The surface this binder has to cover is mostly helical and largely greasy. Leucines, a valine and two phenylalanines form its nonpolar ground, with threonine, asparagine and lysine set among them, and a strand and some loops contribute the rest. It belongs to a nuclear transport factor 2 family protein from Flavobacteriales, and the sequence shown may be one domain of that protein. The binder is a small protein of 63 residues that meets this surface with its first and third helices. All structures and outcomes here are computed, not measured, so every effect on binding is a prediction read from models.

Target sequence: MANNTLELFYTHLKNLDAEALIELYHPDALFEDPAFGRLKGERIKNMWRMLLDPTNNSQLSISYSNVICDGITGTASWEANYIFTVTGRKICNKITSTFELKDGLIIKHDDKFELYKWAKQALGLTGYLVGWTKFFQQNLQGKTHYKLDKFEEKLNG

Starting binder: NSFKEKEKAFISKIVDGQKKEFDPLGAKKHEPKFDELYNEAKKTKDAKDAKKLLLYLMNVMLQ

Co-folded model of the target and the binder:
């Protein structure tokens, strides 16, 4: 189980199966990426529920490769293709993931991608002009956390 | 002066590009906040006004 945890993760991600994917996280897991910043525990699971929600009109498509895991750490490369629905622009986001495992569960998950490239794809000229700045990254993180908070409110209510 | 003129020309091109991106066919009548910021930036060709337009568009596009 431990050595195939990451293969299962990307299988579930490709199938957009949030409920199967989130079972692979340790309860104390830490996550980080450029768009959401740092998330812990249940918020990670809710982030995936939100991103993989079948009611999204984003046409999300996932591919992955180079999944490597020794039971303690792991890496993978993956690509998300979708429509950024606010602007209607197509995104191809290329991500490198690194993981730490504890007892066969993901306890640390770091995603890296080029935020400026994402911003140019998502926002066009506006993204070209602001997407390289920390101000943009901070504003984006505020918006993602707001959306996640609203998503969590719907789950509780 | 030659520097100032080049800067104003560059700003004018940027502002025109943002208008085309926001409203490529000119069909978005009665968007008063965009119109206000766009018209001021086109009039002044000042970096401060171009920045206000840019930040407004960023915020709208990230909704």
């Amino acid at each position: 189980m431990a050595n195939n945890t990451l293969e299962l993760f990307y299988t579930h991600l490709k199938n957009l199966d949030a409920e199967a994917l989130i079972e692979l996280y340790h309860p104390d897991a830490l996550f980080e990426d450029p768009a959401f910043g740092r998330l812990k525990g249940e918020r990670i699971k809710n982030m995936w529920r939100m991103l993989l929600d079948p009611t999204n009109n984003s046409q999300l498509s996932i591919s992955y490769s180079n999944v490597i895991c020794d039971g303690i750490t792991g890496t993978a490369s993956w690509e998300a293709n979708y429509i950024f629905t606010v602007t209607g622009r197509k995104i191809c986001n290329k991500i490198t993931s690194t993981f730490e495992l504890k007892d066969g569960l993901i306890i640390k998950h770091d995603d890296k991608f080029e935020l400026y490239k994402w911003a140019k794809q998502a926002l066009g000229l506006t993204g070209y002009l602001v997407g390289w700045t920390k101000f943009f990254q901070q504003n984006l993180q505020g918006k993602t956390h707001y959306k996640l908070d609203k998503f969590e409110e719907k789950l509780n209510g | 002066n030659s520097f100032k003129e080049k800067e104003k020309a560059f700003i004018s091109k940027i502002v025109d590009g943002q208008k085309k991106e926001f409203d490529p066919l000119g069909a978005k009548k009665h968007e008063p906040k965009f119109d206000e910021l766009y018209n001021e930036a086109k009039k002044t060709k000042d970096a401060k006004d171009a920045k206000k337009l840019l930040l407004y568009l960023m915020n709208v596009m990230l909704q």

In the starting model, the binder's helix 3 supplies most of the contact. L54 packs on the target's T126, L129 and V130, and L55 packs on F135. M58 sits against V130, F135, F136 and N139, while M61 covers T87, L123 and T126. L62 reaches L123, F136, L140 and K143, and N59 hydrogen-bonds to K143. From helix 1, I14 packs on L129. E21 forms a salt bridge with R89, hydrogen-bonds to T126 and to the backbone of L125 and T126, and packs on G124 and L125. Each variant below is compared with the working design, meaning the best one found so far.

The first variant carries L55F. In terms of binding the target, L55F presumably makes the binder better than the starting design. Position 55 is on helix 3, where the original leucine packs on the target's F135. The phenylalanine keeps that contact and adds V130. A likely reason is that the larger aromatic side chain covers more of this nonpolar patch. L55F joins the working design.

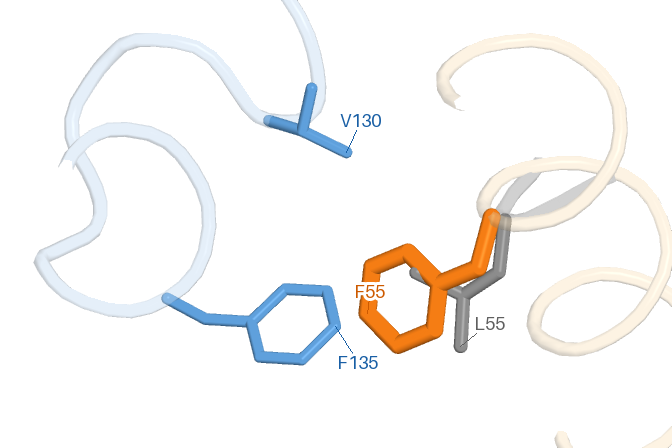
L55F in the binder, with the old side chain in gray, the new one in orange and the target's V130 and F135 in blue. Here and below, any dashes link polar atoms that lie close in one sampled model; the text goes by what most predictions agree on, which may be fewer bonds.

Next comes L54K + M61V, two mutations on helix 3. Model output for L54K + M61V: badly impaired binding to the target. In the working design, L54 packs on the target's T126, L129 and V130, and M61 on T87, L123 and T126. With both changed, the model finds no reliable placement for the binder, so there are no new contacts to read. Setting a charged lysine against leucine and valine is a plausible cost, but M61V may share the blame. The working design stays as it was.

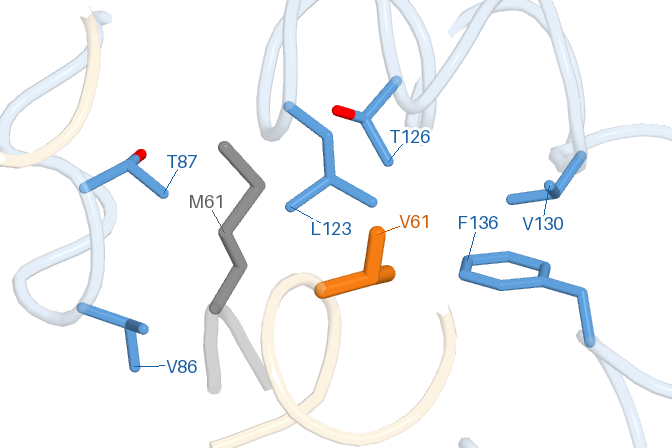
M61V in the binder, near the target's V86, T87, L123, T126, V130 and F136.

The following variant is L62Q + Q63K, at the end of helix 3 and in the loop after it. The L62Q + Q63K variant is predicted to lose a great deal of affinity for the target. Before the change, L62 packs on the target's L123, F136, L140 and K143, and the backbones of L62 and Q63 both hydrogen-bond to K147. Afterward, the binder has no dependable pose. Polar glutamine probably suits the greasy part of this site poorly, though the pair doesn't separate its effect from that of Q63K. Neither mutation is kept.

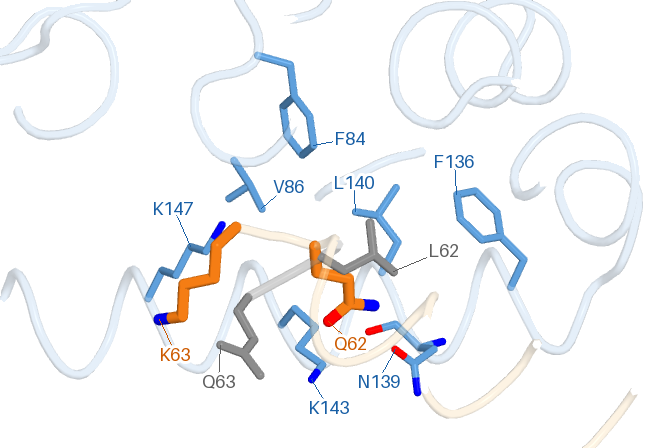
L62Q and Q63K, with the variant laid onto the earlier design's pose, near the target's F84, V86, F136, N139, L140, K143 and K147.

Q18F + M58F places a phenylalanine on each of the two contacting helices. In terms of binding the target, Q18F + M58F presumably makes the binder worse than the working design. Q18 only grazes the target's L125, whereas F18 packs on both L125 and L129. F58 holds the same four neighbors as M58: V130, F135, F136 and N139. Elsewhere, the binder's N59 loses its hydrogen bond to K143, which may contribute to the decline. The working design keeps Q18 and M58.

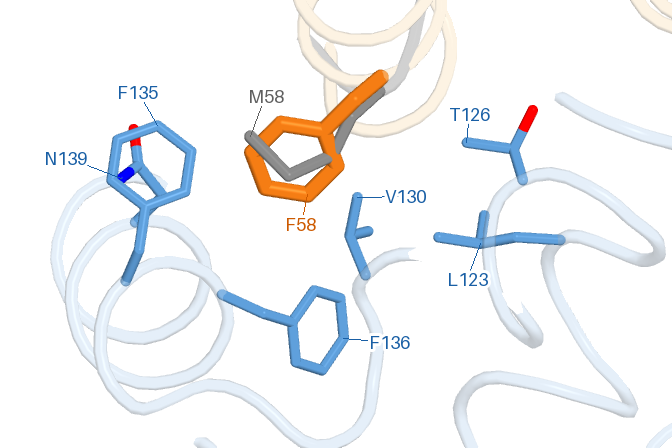
M58F in the binder, near the target's L123, T126, V130, F135, F136 and N139.

E21Q, on helix 1, removes a negative charge while nearly preserving side-chain size. Model output for E21Q: impaired binding to the target. E21 has a salt bridge with the target's R89, packs on L125, and hydrogen-bonds to T126 and to the backbone of L125 and T126. Q21 still bonds to T126 and to backbone, now that of L123 and T126, but the salt bridge and the packing are gone. Neutral glutamine can't pair with positive R89, a likely source of the loss, even though L62 gains a contact with N139. E21 stays.

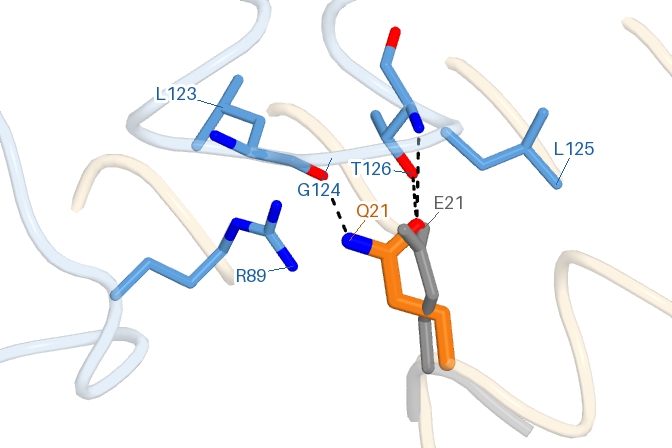
E21Q in the binder, near the target's R89, L123, G124, L125 and T126.

L54I + L62Q changes two leucines on helix 3. The L54I + L62Q variant should lose much of the working design's affinity for the target, according to the models. L54 normally covers the target's T126, L129 and V130. L62 packs on L123, F136, L140 and K143, with its backbone bonded to K147. Once again the variant yields no trustworthy pose. L62Q has now appeared in two failing pairs, so its polarity is a reasonable suspect, but L54I isn't cleared. Both leucines remain.

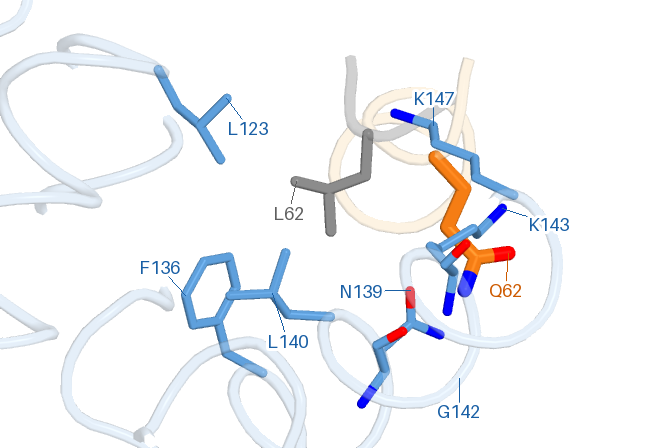
L62Q, with the variant laid onto the earlier design's pose, near the target's L123, F136, N139, L140, G142, K143 and K147.

N1Q alters the first residue of the binder, in a loop. In terms of binding the target, N1Q presumably leaves the binder on par with the working design. Neither N1 nor Q1 makes a steady contact with the target, and both are neutral and polar. With little changed in character and nothing touching the surface, a flat result is what one would expect. The working design is unchanged.

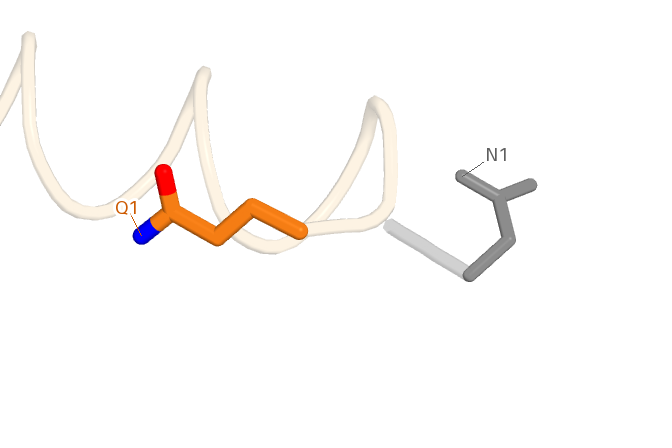
N1Q, with the old binder laid onto the new pose and no target residue close enough to be drawn.

Q18L returns to the middle of helix 1 with a single mutation. Model output for Q18L: greatly improved binding to the target. Q18 merely brushes the target's L125, while L18 packs on it. Leucine is nonpolar like its neighbor, so it probably suits this spot better than polar glutamine does. Q18L is carried forward, alongside L55F.

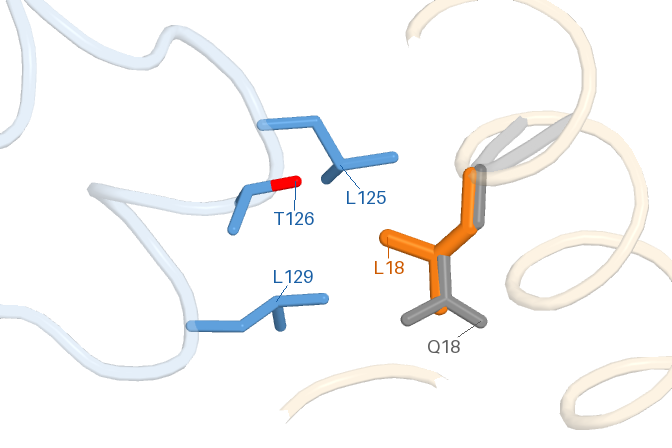
Q18L in the binder, near the target's L125, T126 and L129.

F55L restores the original residue at position 55, now with L18 present. The F55L variant is expected to keep the affinity of the working design. F55 packs on the target's V130 and F135, and L55 retains only F135. The same exchange mattered in the starting design, so the value of the larger aromatic side chain seems to depend on what surrounds it. F55 stays in the working design.

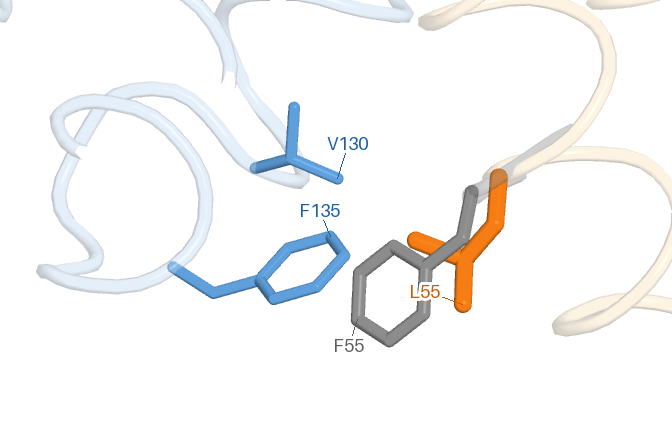
F55L in the binder, near the target's V130 and F135.

L62M swaps one nonpolar side chain for another near the end of helix 3. In terms of binding the target, L62M presumably makes the binder inferior to the working design. L62 packs on the target's L123, F136, N139, L140 and K143, and M62 keeps all of these except N139. Two hydrogen bonds also vanish nearby: that of N59 to K143, and that of the Q63 backbone to K147. Those losses may explain the result better than the small change in packing. L62 is retained.

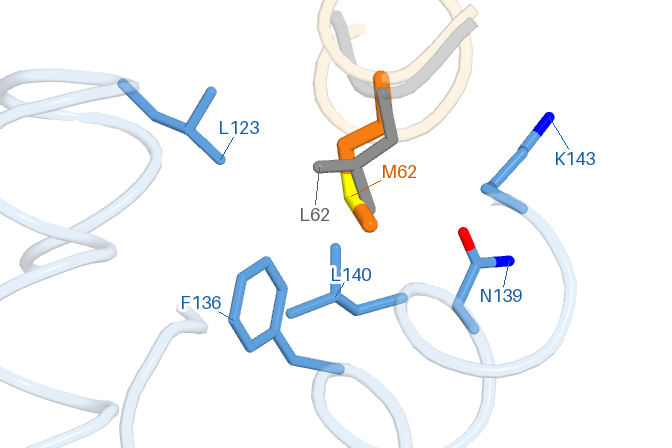
L62M in the binder, near the target's L123, F136, N139, L140 and K143.

E21Q is tried again, this time with L18 and F55 in place. Model output for E21Q: essentially unaltered binding to the target. In this design, E21 shows no salt bridge with R89. It packs on the target's L125 and hydrogen-bonds to T126 and to the backbone of L125 and T126. Q21 keeps the packing and the bond to T126, with its backbone partners now L123 and T126. With no salt bridge to lose, the missing charge probably matters less. The working design still carries E21.

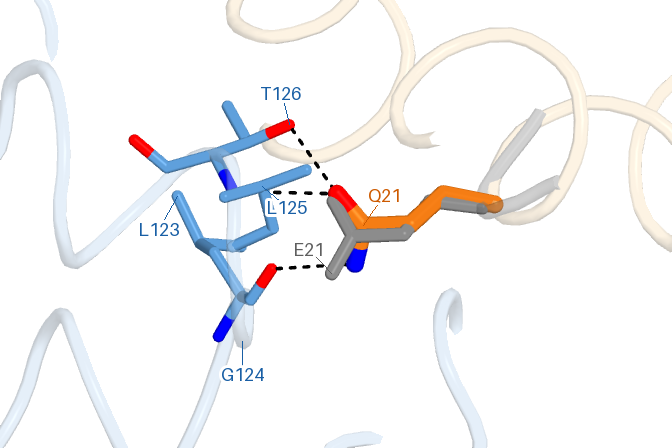
E21Q in the binder's later background, near the target's L123, G124, L125 and T126.

L62Y puts an aromatic residue at position 62. The L62Y variant is predicted to lose affinity for the target by a wide margin. L62 touches the target's L123, F136, N139, L140 and K143. With tyrosine there, no credible pose emerges, so the new contacts can't be described. The side chain is much larger than leucine and carries a polar hydroxyl, and either feature could make it a poor match for this site. L62 remains.

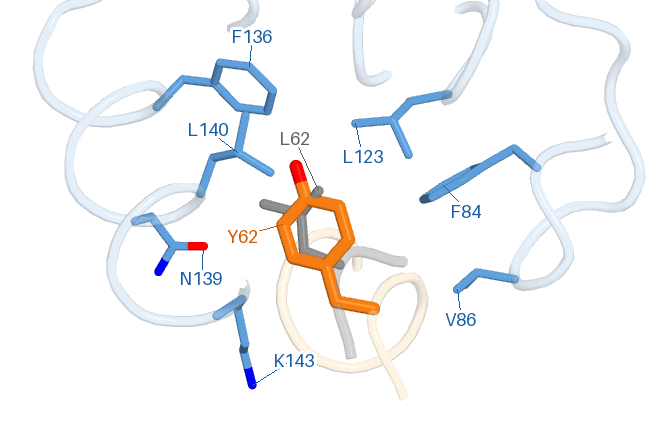
L62Y in the binder, near the target's F84, V86, L123, F136, N139, L140 and K143.

L18F + F55L changes both positions that have been altered in the working design. In terms of binding the target, L18F + F55L presumably makes the binder worse than the working design. L18 packs on the target's L125, and F18 adds L129. At 55, the contact with V130 goes and the one with F135 stays. F55L alone made little difference in this same background, so suspicion falls on L18F, perhaps because of its extra bulk. Neither mutation is adopted.

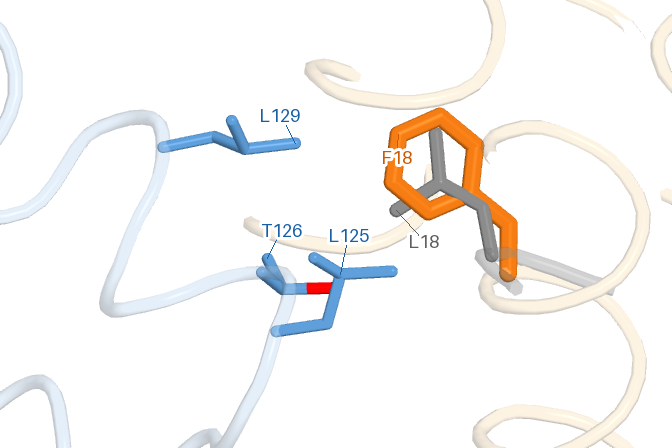
L18F in the binder, near the target's L125, T126 and L129.

F3P + D35N touches the start of helix 1 and a residue on helix 2. Model output for F3P + D35N: improved binding to the target. Neither position makes a steady contact with the target before or after the change. The one shift at the interface is at the binder's L25, which packs on T87 instead of V86. That doesn't explain the gain, and the pair can't say which mutation matters. Both enter the working design.

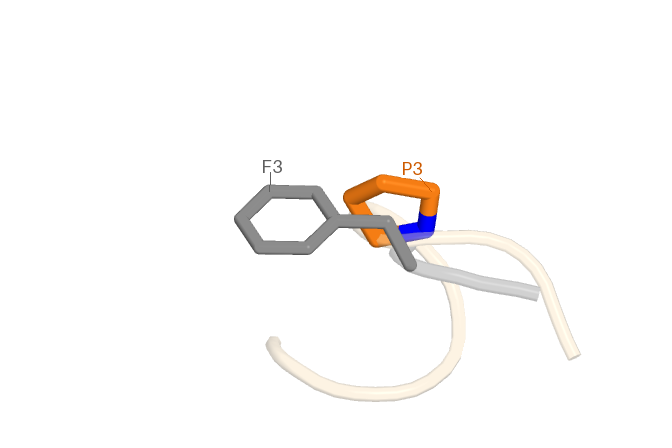
F3P in the binder, with no target residue close enough to be drawn.

G17V adds a branched, nonpolar side chain to helix 1. The G17V variant is predicted to lose affinity for the target. G17 scarcely meets the target's L125, while V17 packs on it, and the binder's L62 picks up a contact with W118. On contacts alone this looks like a gain, so they don't account for the decline. One possibility is that valine's added bulk is poorly accommodated here. The glycine stays.

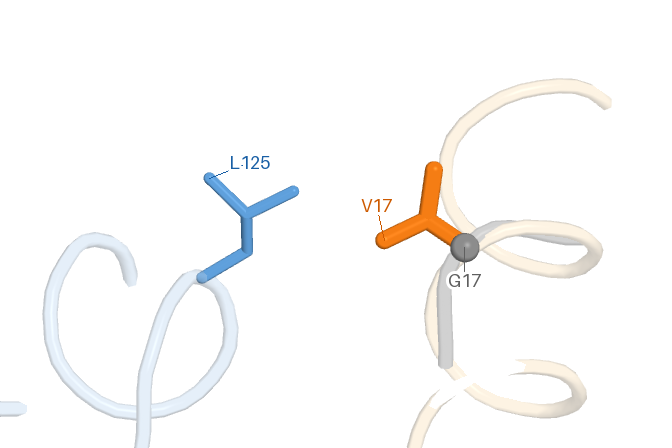
G17V in the binder, near the target's L125.

L54A trims a leucine on helix 3 to a much smaller residue. In terms of binding the target, L54A presumably leaves the binder on par with the working design. L54 packs on the target's T126, L129 and V130, and A54 keeps only L129. Meanwhile the binder's L18, which isn't firmly placed against the target in the current model, now packs on L125, T126 and L129. That new packing may offset what the smaller side chain gives up. L54 is kept.

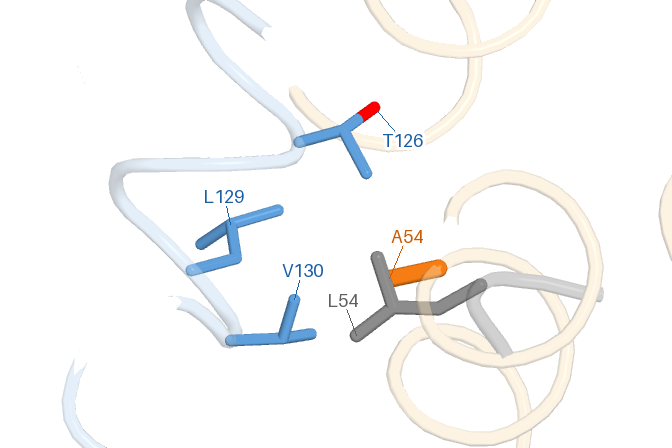
L54A in the binder, near the target's T126, L129 and V130.

L25V + Q63A pairs a helix 1 mutation with one in the final loop. Model output for L25V + Q63A: impaired binding to the target. Yet the listed contacts survive. V25 still packs on the target's T87, as L25 does, and the backbone of residue 63 still hydrogen-bonds to K147. The contacts therefore leave the loss unexplained, and the pair doesn't show which change is responsible. Neither is carried forward.

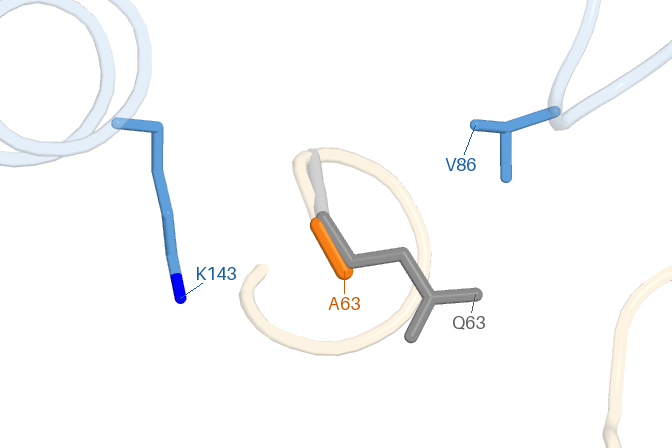
Q63A in the binder, near the target's V86 and K143.

L54A + N59Y repeats the trimmed leucine and adds a large aromatic residue one turn further along helix 3. The L54A + N59Y variant should roughly keep the affinity of the working design, by the models' account. A54 now only skims the target's T126, L129 and V130. N59 has a faint touch on N139 and K143, and Y59 has no steady contact at all. L62 also loses L123, and the Q63 backbone loses its bond to K147. As with L54A alone, L18 packs on L125, T126 and L129, which may compensate. The working design doesn't change.

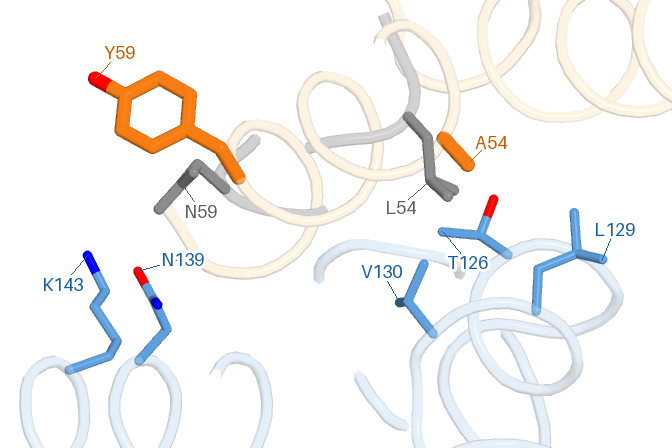
L54A and N59Y in the binder, near the target's T126, L129, V130, N139 and K143.

M58H + L62I alters two central contact residues on helix 3. In terms of binding the target, M58H + L62I presumably makes the binder far inferior to the working design. H58 keeps the target's V130, F135 and F136 and trades its packing on N139 for a hydrogen bond. I62 packs on L123, N139, L140 and K143 but loses F136, along with the backbone hydrogen bond to K147. E21 regains its salt bridge with R89, evidently not enough to compensate. Polar histidine in a greasy patch may be part of the problem, but the pair leaves the shares unknown. Both original residues stay.

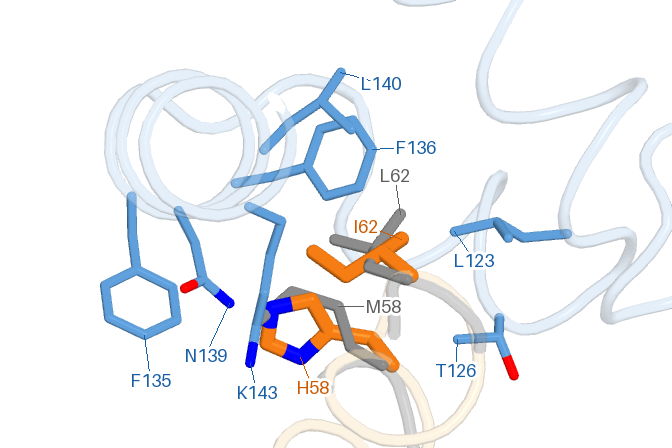
L62I and M58H in the binder, near the target's L123, T126, F135, F136, N139, L140 and K143.

The best design overall is therefore the one carrying F3P + Q18L + D35N + L55F, and it is predicted to bind far better than the starting binder.

Final binder: NSPKEKEKAFISKIVDGLKKEFDPLGAKKHEPKFNELYNEAKKTKDAKDAKKLLFYLMNVMLQ

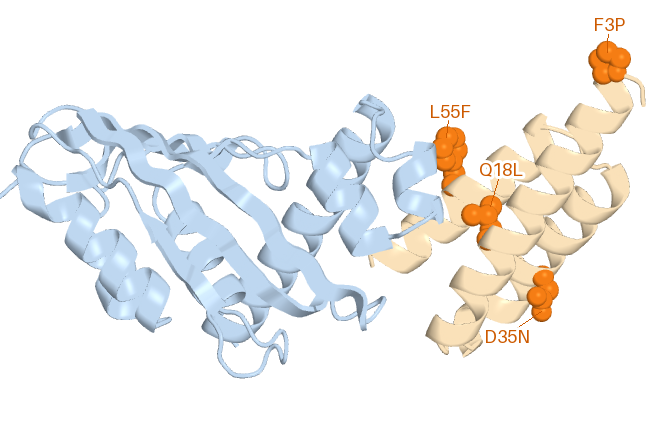
The whole final complex, with the target in pale blue, the binder in pale orange and the side chains that differ from the start shown as orange spheres.

What this target wants, as far as the predictions go, is a mostly nonpolar helix 3 held in place by a few polar contacts. Position 62 is the most demanding. Leucine outperforms methionine and tyrosine in single mutations, and the variants with glutamine or isoleucine there also fail, though always with a partner mutation. The models favor keeping methionine at 58 and 61, with the caution that their replacements were tested only in pairs. Position 55 accepts leucine or phenylalanine, and the aromatic residue helps in one background but not clearly in another. Position 54 is more forgiving than its contacts suggest, since alanine is tolerated. Lysine and isoleucine there appear only in failing pairs.

On helix 1, the predictions favor leucine at 18, facing the target's L125, over polar glutamine, while both variants with phenylalanine there fall short. Glycine at 17 is better left alone. Position 21 needs a side chain that can hydrogen-bond around T126, and glutamate is the safer choice because its charge can also meet R89. At the end of the binder, the backbone bonds to K147 accompany the best design, but keeping them doesn't guarantee a good result. The broad advice is to match nonpolar side chains to the greasy surface, to be wary of polar or oversized residues at its center, and not to judge a mutation by the number of contacts it adds. The gain from F3P + D35N, away from the interface, is a reminder that contacts don't tell the whole story.